# Side-chain requirements of a minibinder against NAD(+) diphosphatase

The target is NAD(+) diphosphatase from asterids.

Target sequence: MLRLSSTPMSMSSRPKLEVGVSTFLLKGNKVLLGRRRFTSVGSGSFSLPGGHLEFGESFELCAVREVKEETGLDIRGLRFLTVTNDVVSEPKPVQLINVLMCAVPVDPNQKAINLEPEKCDGWDWYDWNDLPRPIFGPVEDAIHRGLDPFLFN

Starting binder sequence: GPTRLPREMWPSIDDEEFAVLVAAGIQLARQADPDAIKYGLILLVDLIGVALHVPRHRSAYAAVRRAFFELLEASPLPEAEKEELRRMERAN

Predicted structure:
């Protein structure tokens, strides 16, 4: 028999709500991905460079800032692709509104540097037709819906 | 289609989250892609509802509602879709 807890649910147990911007950085037929580390939402999965939208920031500025902060790369040709709104549940529930952008590196020969190693295992270029697994849920959902960042350049 | 903000989350949205969500809705509604425009306008409809029904956000109601209608009327969406969005706003 299930017994209801005598402790009321607190507001701190509600899912967090976040707005993020993530960027498909494209080079040839490849996209830049990195494996998320233990301390991030979606840890252990491969994802795009990106982060939280700040107050007063455009999607484009956020994409440029986050890619620079995480990889050291300069990017250009920012374009909106789509937006997802998903619940990402481990380690704790987060509802994430994730704006997906695409861009190209200013210098395609510049090597990505892992500038936030506590959040990411490093950055590599992956063939769009042979992506590493698992893919971070919001990105995987967009791909499942038919998103192809190479079709809109 | 785009997921709506669940009404059970509305009271827990703090001032910074609300402001970021409004800004995101506005920026989405200004994109060229019709699906992004619809997502942004639907997000703004939900945020009008938040401002209407959650006292801490009530002072933003008029401004968010004004932004929604300005963006809706300026958008290239078909008139049938604009009317559906107006209906959604009235249902708040």
């Amino acid at each position: 028999m299930l017994r209801l807890s005598s402790t009321p649910m607190s507001m701190s147990s509600r899912p967090k709500l976040e707005v993020g911007v993530s960027t498909f950085l494209l080079k040839g037929n490849k996209v830049l991905l990195g494996r998320r580390r233990f301390t991030s939402v979606g840890s252990g999965s491969f994802s795009l460079p990106g982060g939280h939208l700040e107050f007063g920031e455009s999607f484009e500025l956020c994409a440029v800032r986050e890619v620079k902060e995480e990889t050291g790369l300069d990017i250009r040709g920012l374009r909106f692709l789509t937006v997802t709104n998903d619940v990402v549940s481990e380690p704790k529930p987060v509802q994430l509104i994730n704006v997906l952008m695409c861009a190209v590196p200013v210098d395609p020969n510049q090597k990505a540097i892992n500038l936030e190693p506590e959040k990411c295992d490093g950055w590599d270029w992956y063939d769009w037709n042979d992506l590493p697994r698992p893919i971070f849920g919001p990105v995987e959902d967009a791909i499942h819906r038919g998103l192809d960042p190479f079709l809109f350049n | 289609g785009p997921t709506r903000l669940p009404r059970e989350m509305w009271p827990s949205i703090d001032d910074e989250e609300f402001a970021v969500l409004v800004a995101a809705g506005i920026q989405l509604a200004r994109q060229a892609d019709p699906d992004a425009i619809k997502y942004g306008l639907i997000l703004l409809v939900d945020l009008i509802g938040v401002a209407l029904h959650v006292p801490r956000h009530r002072s933003a109601y008029a401004a968010v509602r004004r932004a929604f209608f300005e963006l809706l009327e300026a958008s290239p969406l078909p008139e049938a879709e604009k009317e559906e969005l107006r209906r959604m706003e009235r249902a708040n």

All structures and binding outcomes described here are computational predictions, and none has been measured in an assay.

## The second helix and its surroundings

Following Q27V, the target is predicted to be bound far worse than by the parent, meaning the best design so far, here the starting sequence. Q27, in the binder's second helix, hydrogen-bonds to the backbone of target E57 and F59 and rests against S58 and F59. A valine side chain is shorter and cannot form these bonds, which probably explains the loss, although the variant cannot be placed reliably on the target.

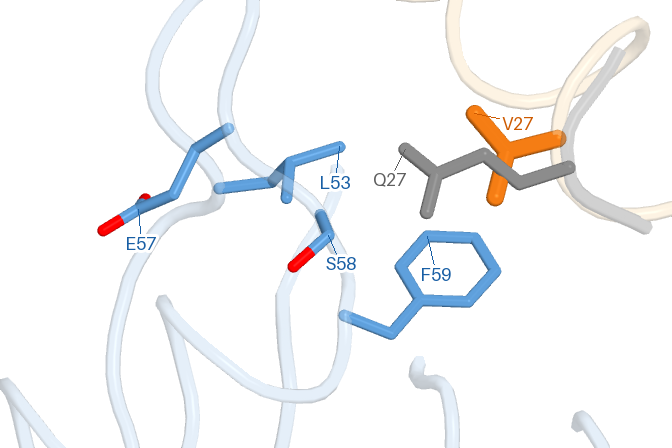
Q27V beside target E57, S58 and F59, with the old side chain in gray, the new one in orange and target residues in blue. The close-ups each come from a single predicted structure, whose polar contacts are dashed; only those that persist from model to model count as bonds in the text.

Modeling suggests that I13F, A19N and L28Y together greatly loosen binding. In the parent, binder I13 touches target L17, binder A19 meets target F55, and binder L28 lies against target F59, F80 and V83. Added bulk or polarity may disturb these hydrophobic contacts, but no dependable arrangement emerges, and no single substitution can be blamed.

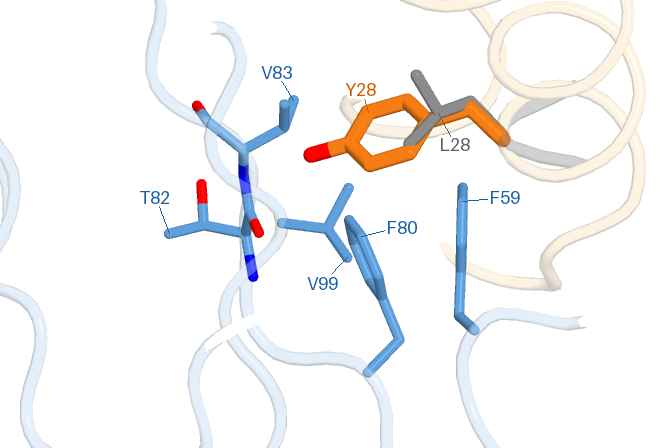
L28Y, with the variant overlaid on the parent's pose, near target F59, F80 and V83.

In the A23Q variant, the predicted interaction is greatly strengthened, and this design becomes the parent. The alanine, in the second helix, has no lasting contact with the target. Glutamine reaches a target loop, lies against G56 and hydrogen-bonds to the backbone of E54, G56 and E57. Its amide can both donate and accept hydrogen bonds, which suits exposed backbone and appears to outweigh a lost contact between binder I13 and target L17.

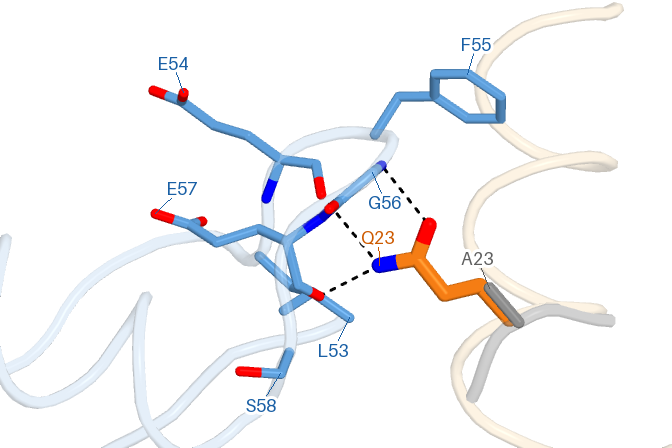
A23Q alongside target E54, F55, G56 and E57.

If Q27W is applied to this parent, binding is expected to fall sharply. Tryptophan touches target F59, E60, F80, V99 and M101 and hydrogen-bonds to E60, but gives up the backbone bonds of glutamine. Binder Q23 also loses its bond to target E54, while binder L28 and S12 part from target F59 and R14, respectively. The broad ring seems a poor exchange for well-placed polar bonds.

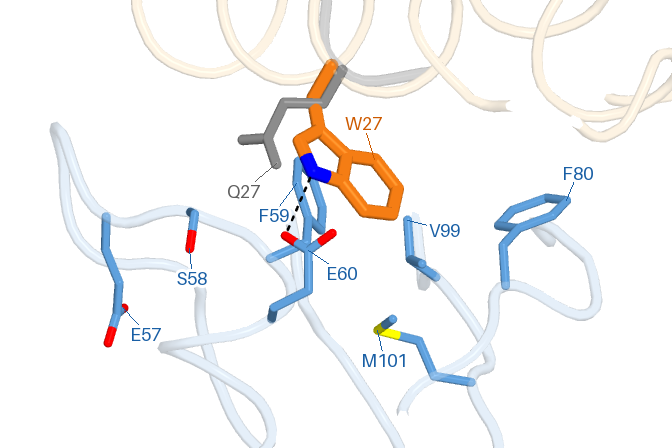
Q27W among target F59, E60, F80, V99 and M101.

Here L5Q, Q23N and A24V together lower predicted binding by a wide margin. Binder position 5 loses its hold on target L17, and asparagine at 23, a methylene shorter than glutamine, bonds only to the backbone of target E57. Valine at 24 still touches target F59, but the binder shifts and its Y39 separates from target N85. Shorter reach at 23 is a plausible contributor, though it is not isolated.

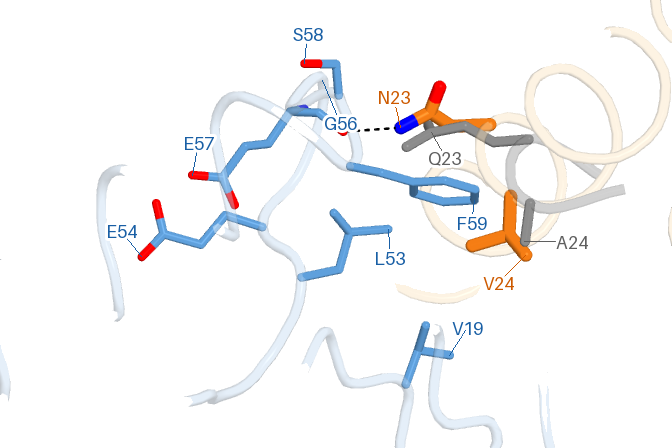
Q23N and A24V near target E54, G56, E57 and F59.

Following L28A, the target is expected to be held far more weakly than by the parent. Leucine spans target F59, F80 and V83, whereas alanine reaches only F80. The binder moves, and its L5, S12 and Y39 lose contact with target L17, R14 and V83, respectively. Filling this hydrophobic patch therefore seems to help seat the whole binder.

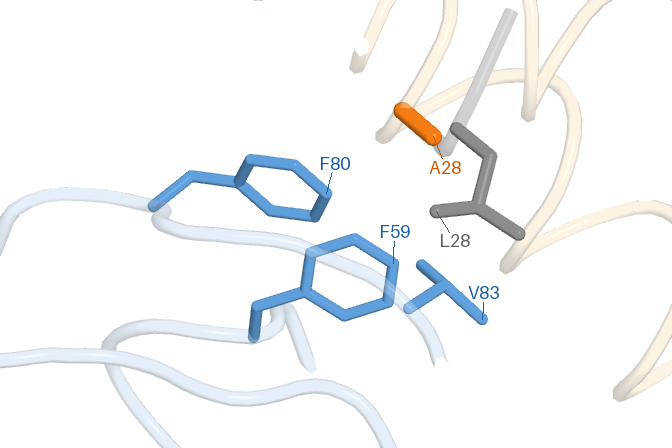
L28A facing target F59, F80 and V83.

The modeled complex suggests that D33P leaves binding about unchanged, and the parent is retained. The aspartate, in the loop after the second helix, only grazes target F80 and L81. Proline settles against F80, a reasonable partner for its nonpolar ring, but the contact brings no evident benefit.

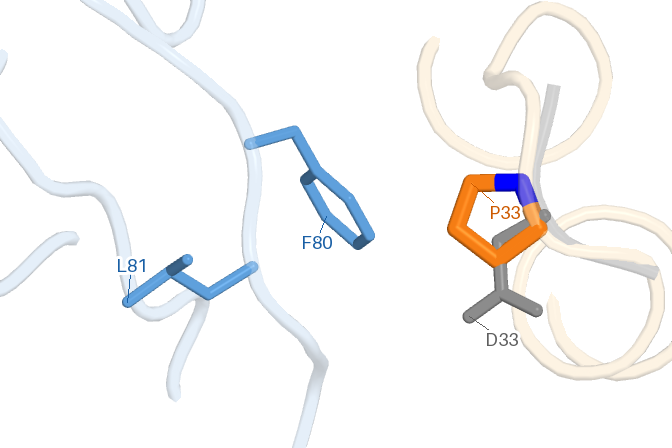
D33P next to target F80 and L81.

In the variant combining Q27R, Q31K and Y39E, the computed interaction is severely weakened, and its geometry is uncertain. The substitutions remove the backbone-binding amide at 27, the loop glutamine that touches target F80, and the third-helix tyrosine that meets target V83, N85 and I97. Given the earlier single substitutions at 27, losing that glutamine could suffice, but the other new charges may also contribute.

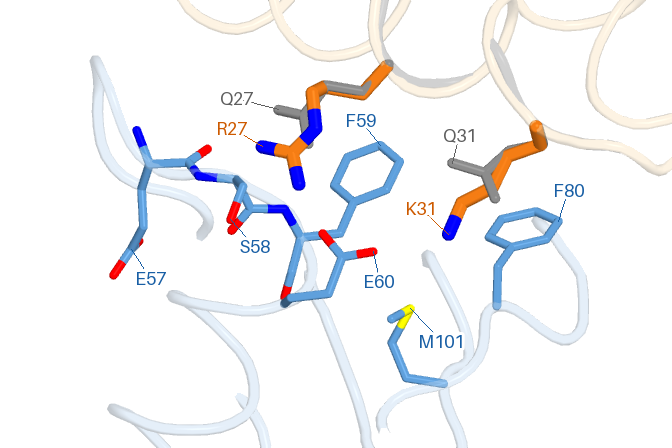
Q27R and Q31K, with the variant overlaid on the parent's pose, near target E57, F59, E60 and F80.

If L5A, M9H and Q27Y are applied together, predicted binding goes down. Binder positions 5 and 9 both leave target L17, with histidine meeting target M11 instead. Tyrosine lies against target F59 and F80 without the backbone bonds of glutamine, and binder Q23 loses its bonds to target E54 and G56. The shifted binder gains contacts, including a salt bridge from its D46 to target R3, but these apparently do not compensate.

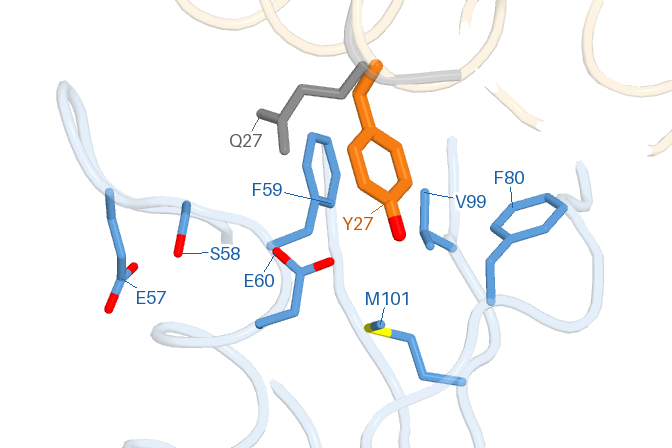
Q27Y with target E57, S58, F59 and F80.

## The amino-terminal segment and the target's L17 region

Here L5T, P11S and L21M lower computed binding substantially. Threonine at 5 loses target L17, methionine at 21 keeps it, and position 11 has no regular partner in either form. The binder shifts, so that its W10 meets target L17 and its R4 approaches target R14. Repulsion between these arginines may contribute, although the effects of the substitutions cannot be separated.

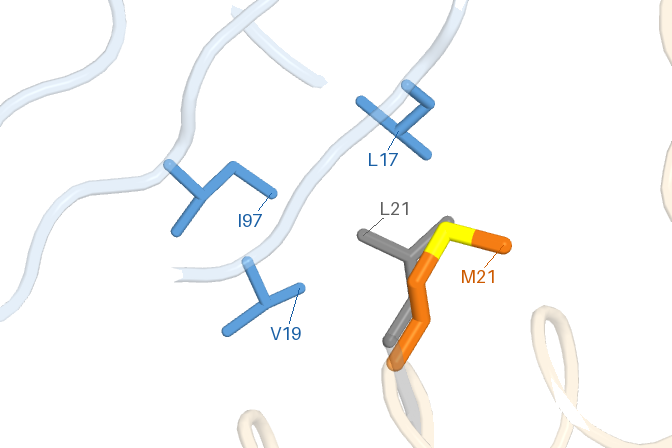
L21M near target L17, V19 and I97.

Following M9L, the target is predicted to be bound better than by the parent, and the substitution is carried forward with A23Q. This first-helix residue exchanges its contact with target L17 for one with target P15. Leucine is hydrophobic like methionine but less flexible, and may fit the proline ring more readily.

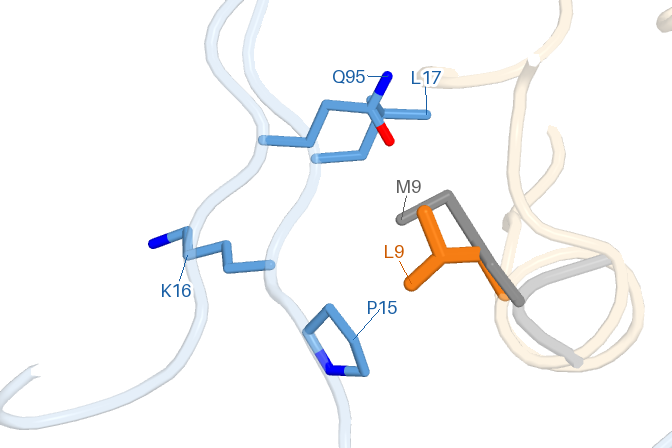
M9L beside target P15, K16, L17 and Q95.

The modeled complex suggests that E8Q loosens binding greatly relative to the new parent. The substitution removes a negative charge from the first helix, yet neither residue touches the target consistently. The contacts do not explain this result.

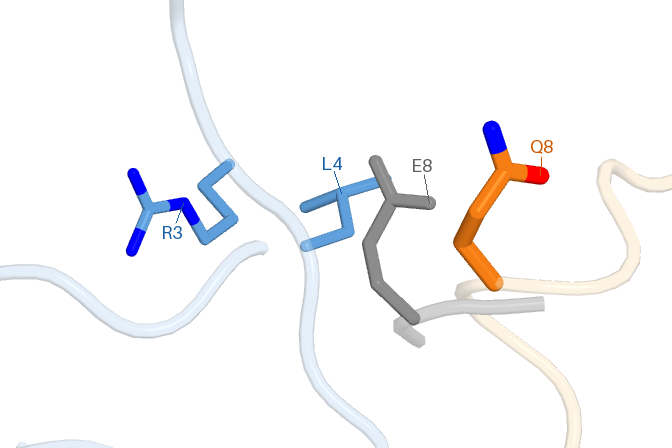
E8Q with target R3 and L4.

## Contacts along the target's strands and the E54 loop

In the Y39E variant, the predicted interaction is roughly preserved, and the parent stays in place. Glutamate keeps the contact with target V83 and the hydrogen bond to target N85, while giving up the ring's packing against N85 and I97. Elsewhere, binder E8 gains target R14 and binder L21 loses target V19. The aromatic ring thus appears dispensable, which makes Y39E an unlikely sole cause of the earlier loss alongside Q27R and Q31K.

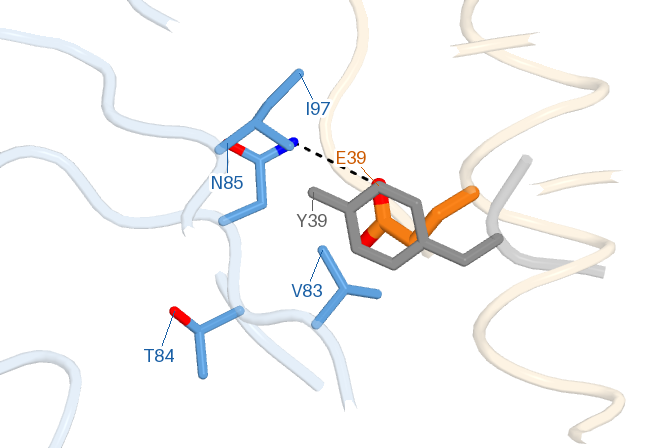
Y39E facing target V83, N85 and I97.

If Q23H is applied, binding is expected to go down. Histidine rests on target G56 and E57 but makes none of glutamine's backbone hydrogen bonds, and a new contact between binder L9 and target Q95 does not make up the difference. As with asparagine, polarity alone seems insufficient without the reach and flexibility of glutamine.

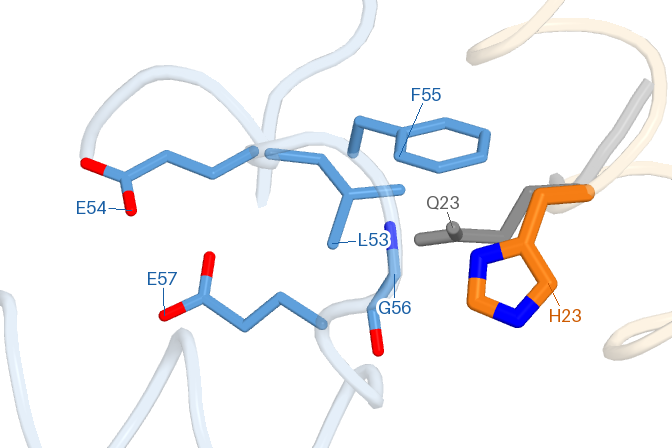
Q23H alongside target E54, F55, G56 and E57.

Here D14E, L21G and Y39E together raise predicted binding, and all are carried forward. Binder E14, in a loop, only brushes target S12, and glycine at 21 retains little of leucine's contact with target L17 and V19. Binder E39 again touches target V83 and bonds to N85. Meanwhile, binder T3, L5 and P6 gain contacts with target D86, Q95 and V87, respectively. Reduced bulk may let the amino-terminal loop settle closer, but no substitution can be credited individually, and Y39E alone is neutral.

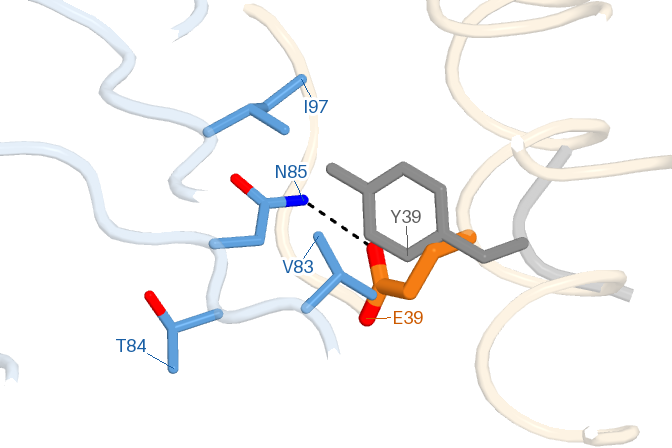
Y39E in the combined variant, near target V83, T84, N85 and I97.

Following R4L, the target is expected to be bound less well than by this parent. Arginine only skims target V87 and Q95, and leucine only Q95. However, binder T3, P6 and L9 lose their packing against target N85, V87 and K16, respectively, suggesting that position 4 acts through the placement of its neighbors.

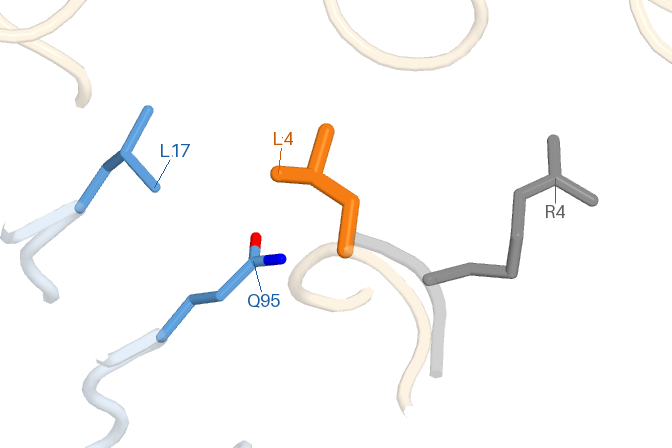
R4L near target L17 and Q95.

The modeled complex suggests that L43I makes no appreciable difference to binding, so leucine is kept. In the third helix, leucine touches target L17 and I97, whereas isoleucine touches only I97. The site seems to tolerate this change in hydrophobic shape.

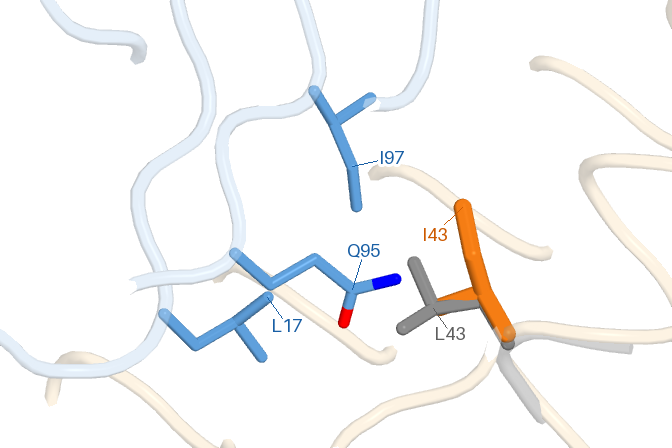
L43I beside target L17, Q95 and I97.

## The interface as a whole

The best design overall carries M9L, D14E, L21G, A23Q and Y39E. Its complex is modeled with confidence, and it is predicted to bind far better than the starting design.

Final binder sequence: GPTRLPRELWPSIEDEEFAVGVQAGIQLARQADPDAIKEGLILLVDLIGVALHVPRHRSAYAAVRRAFFELLEASPLPEAEKEELRRMERAN

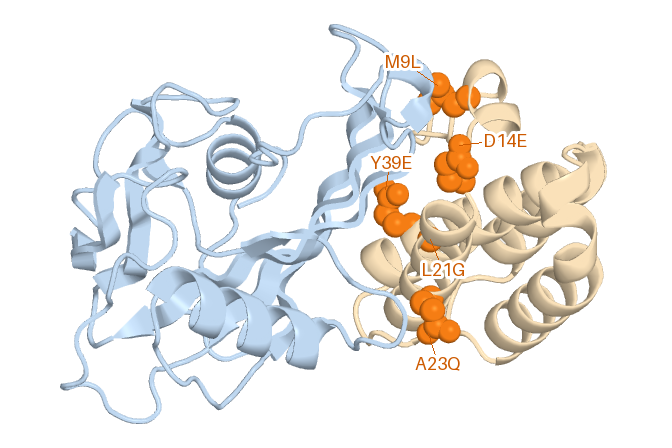
The whole final complex, with the target in pale blue, the binder in pale orange and side chains that differ from the start as orange spheres.

The predictions favor a second helix that combines backbone recognition with hydrophobic packing. Binder Q27 bonds to the backbone of target E57 and F59, while binder L28 fills the patch formed by target F59, F80 and V83. Binder A19, V20 and A24 extend the nonpolar face across target V19, L53, F55 and F59. Glutamine is also preferred at 23, although the final model shows it only resting on target F55, so its earlier backbone bonds may not persist.

Around this core, the predictions favor leucine over methionine at binder position 9, finally against target K16 and P93, and retention of binder R4 and E8 despite their scant direct contact. The amino-terminal loop lies along target N85 to V87 and Q95, and binder E17 bonds to the backbone of target K16 and L17. Binder position 39 accepts tyrosine or glutamate, both able to bond to target N85, and position 43 accepts leucine or isoleucine. The models disfavor replacing the glutamine at 23 or 27, shrinking L28 to alanine, and trading backbone hydrogen bonds for aromatic bulk.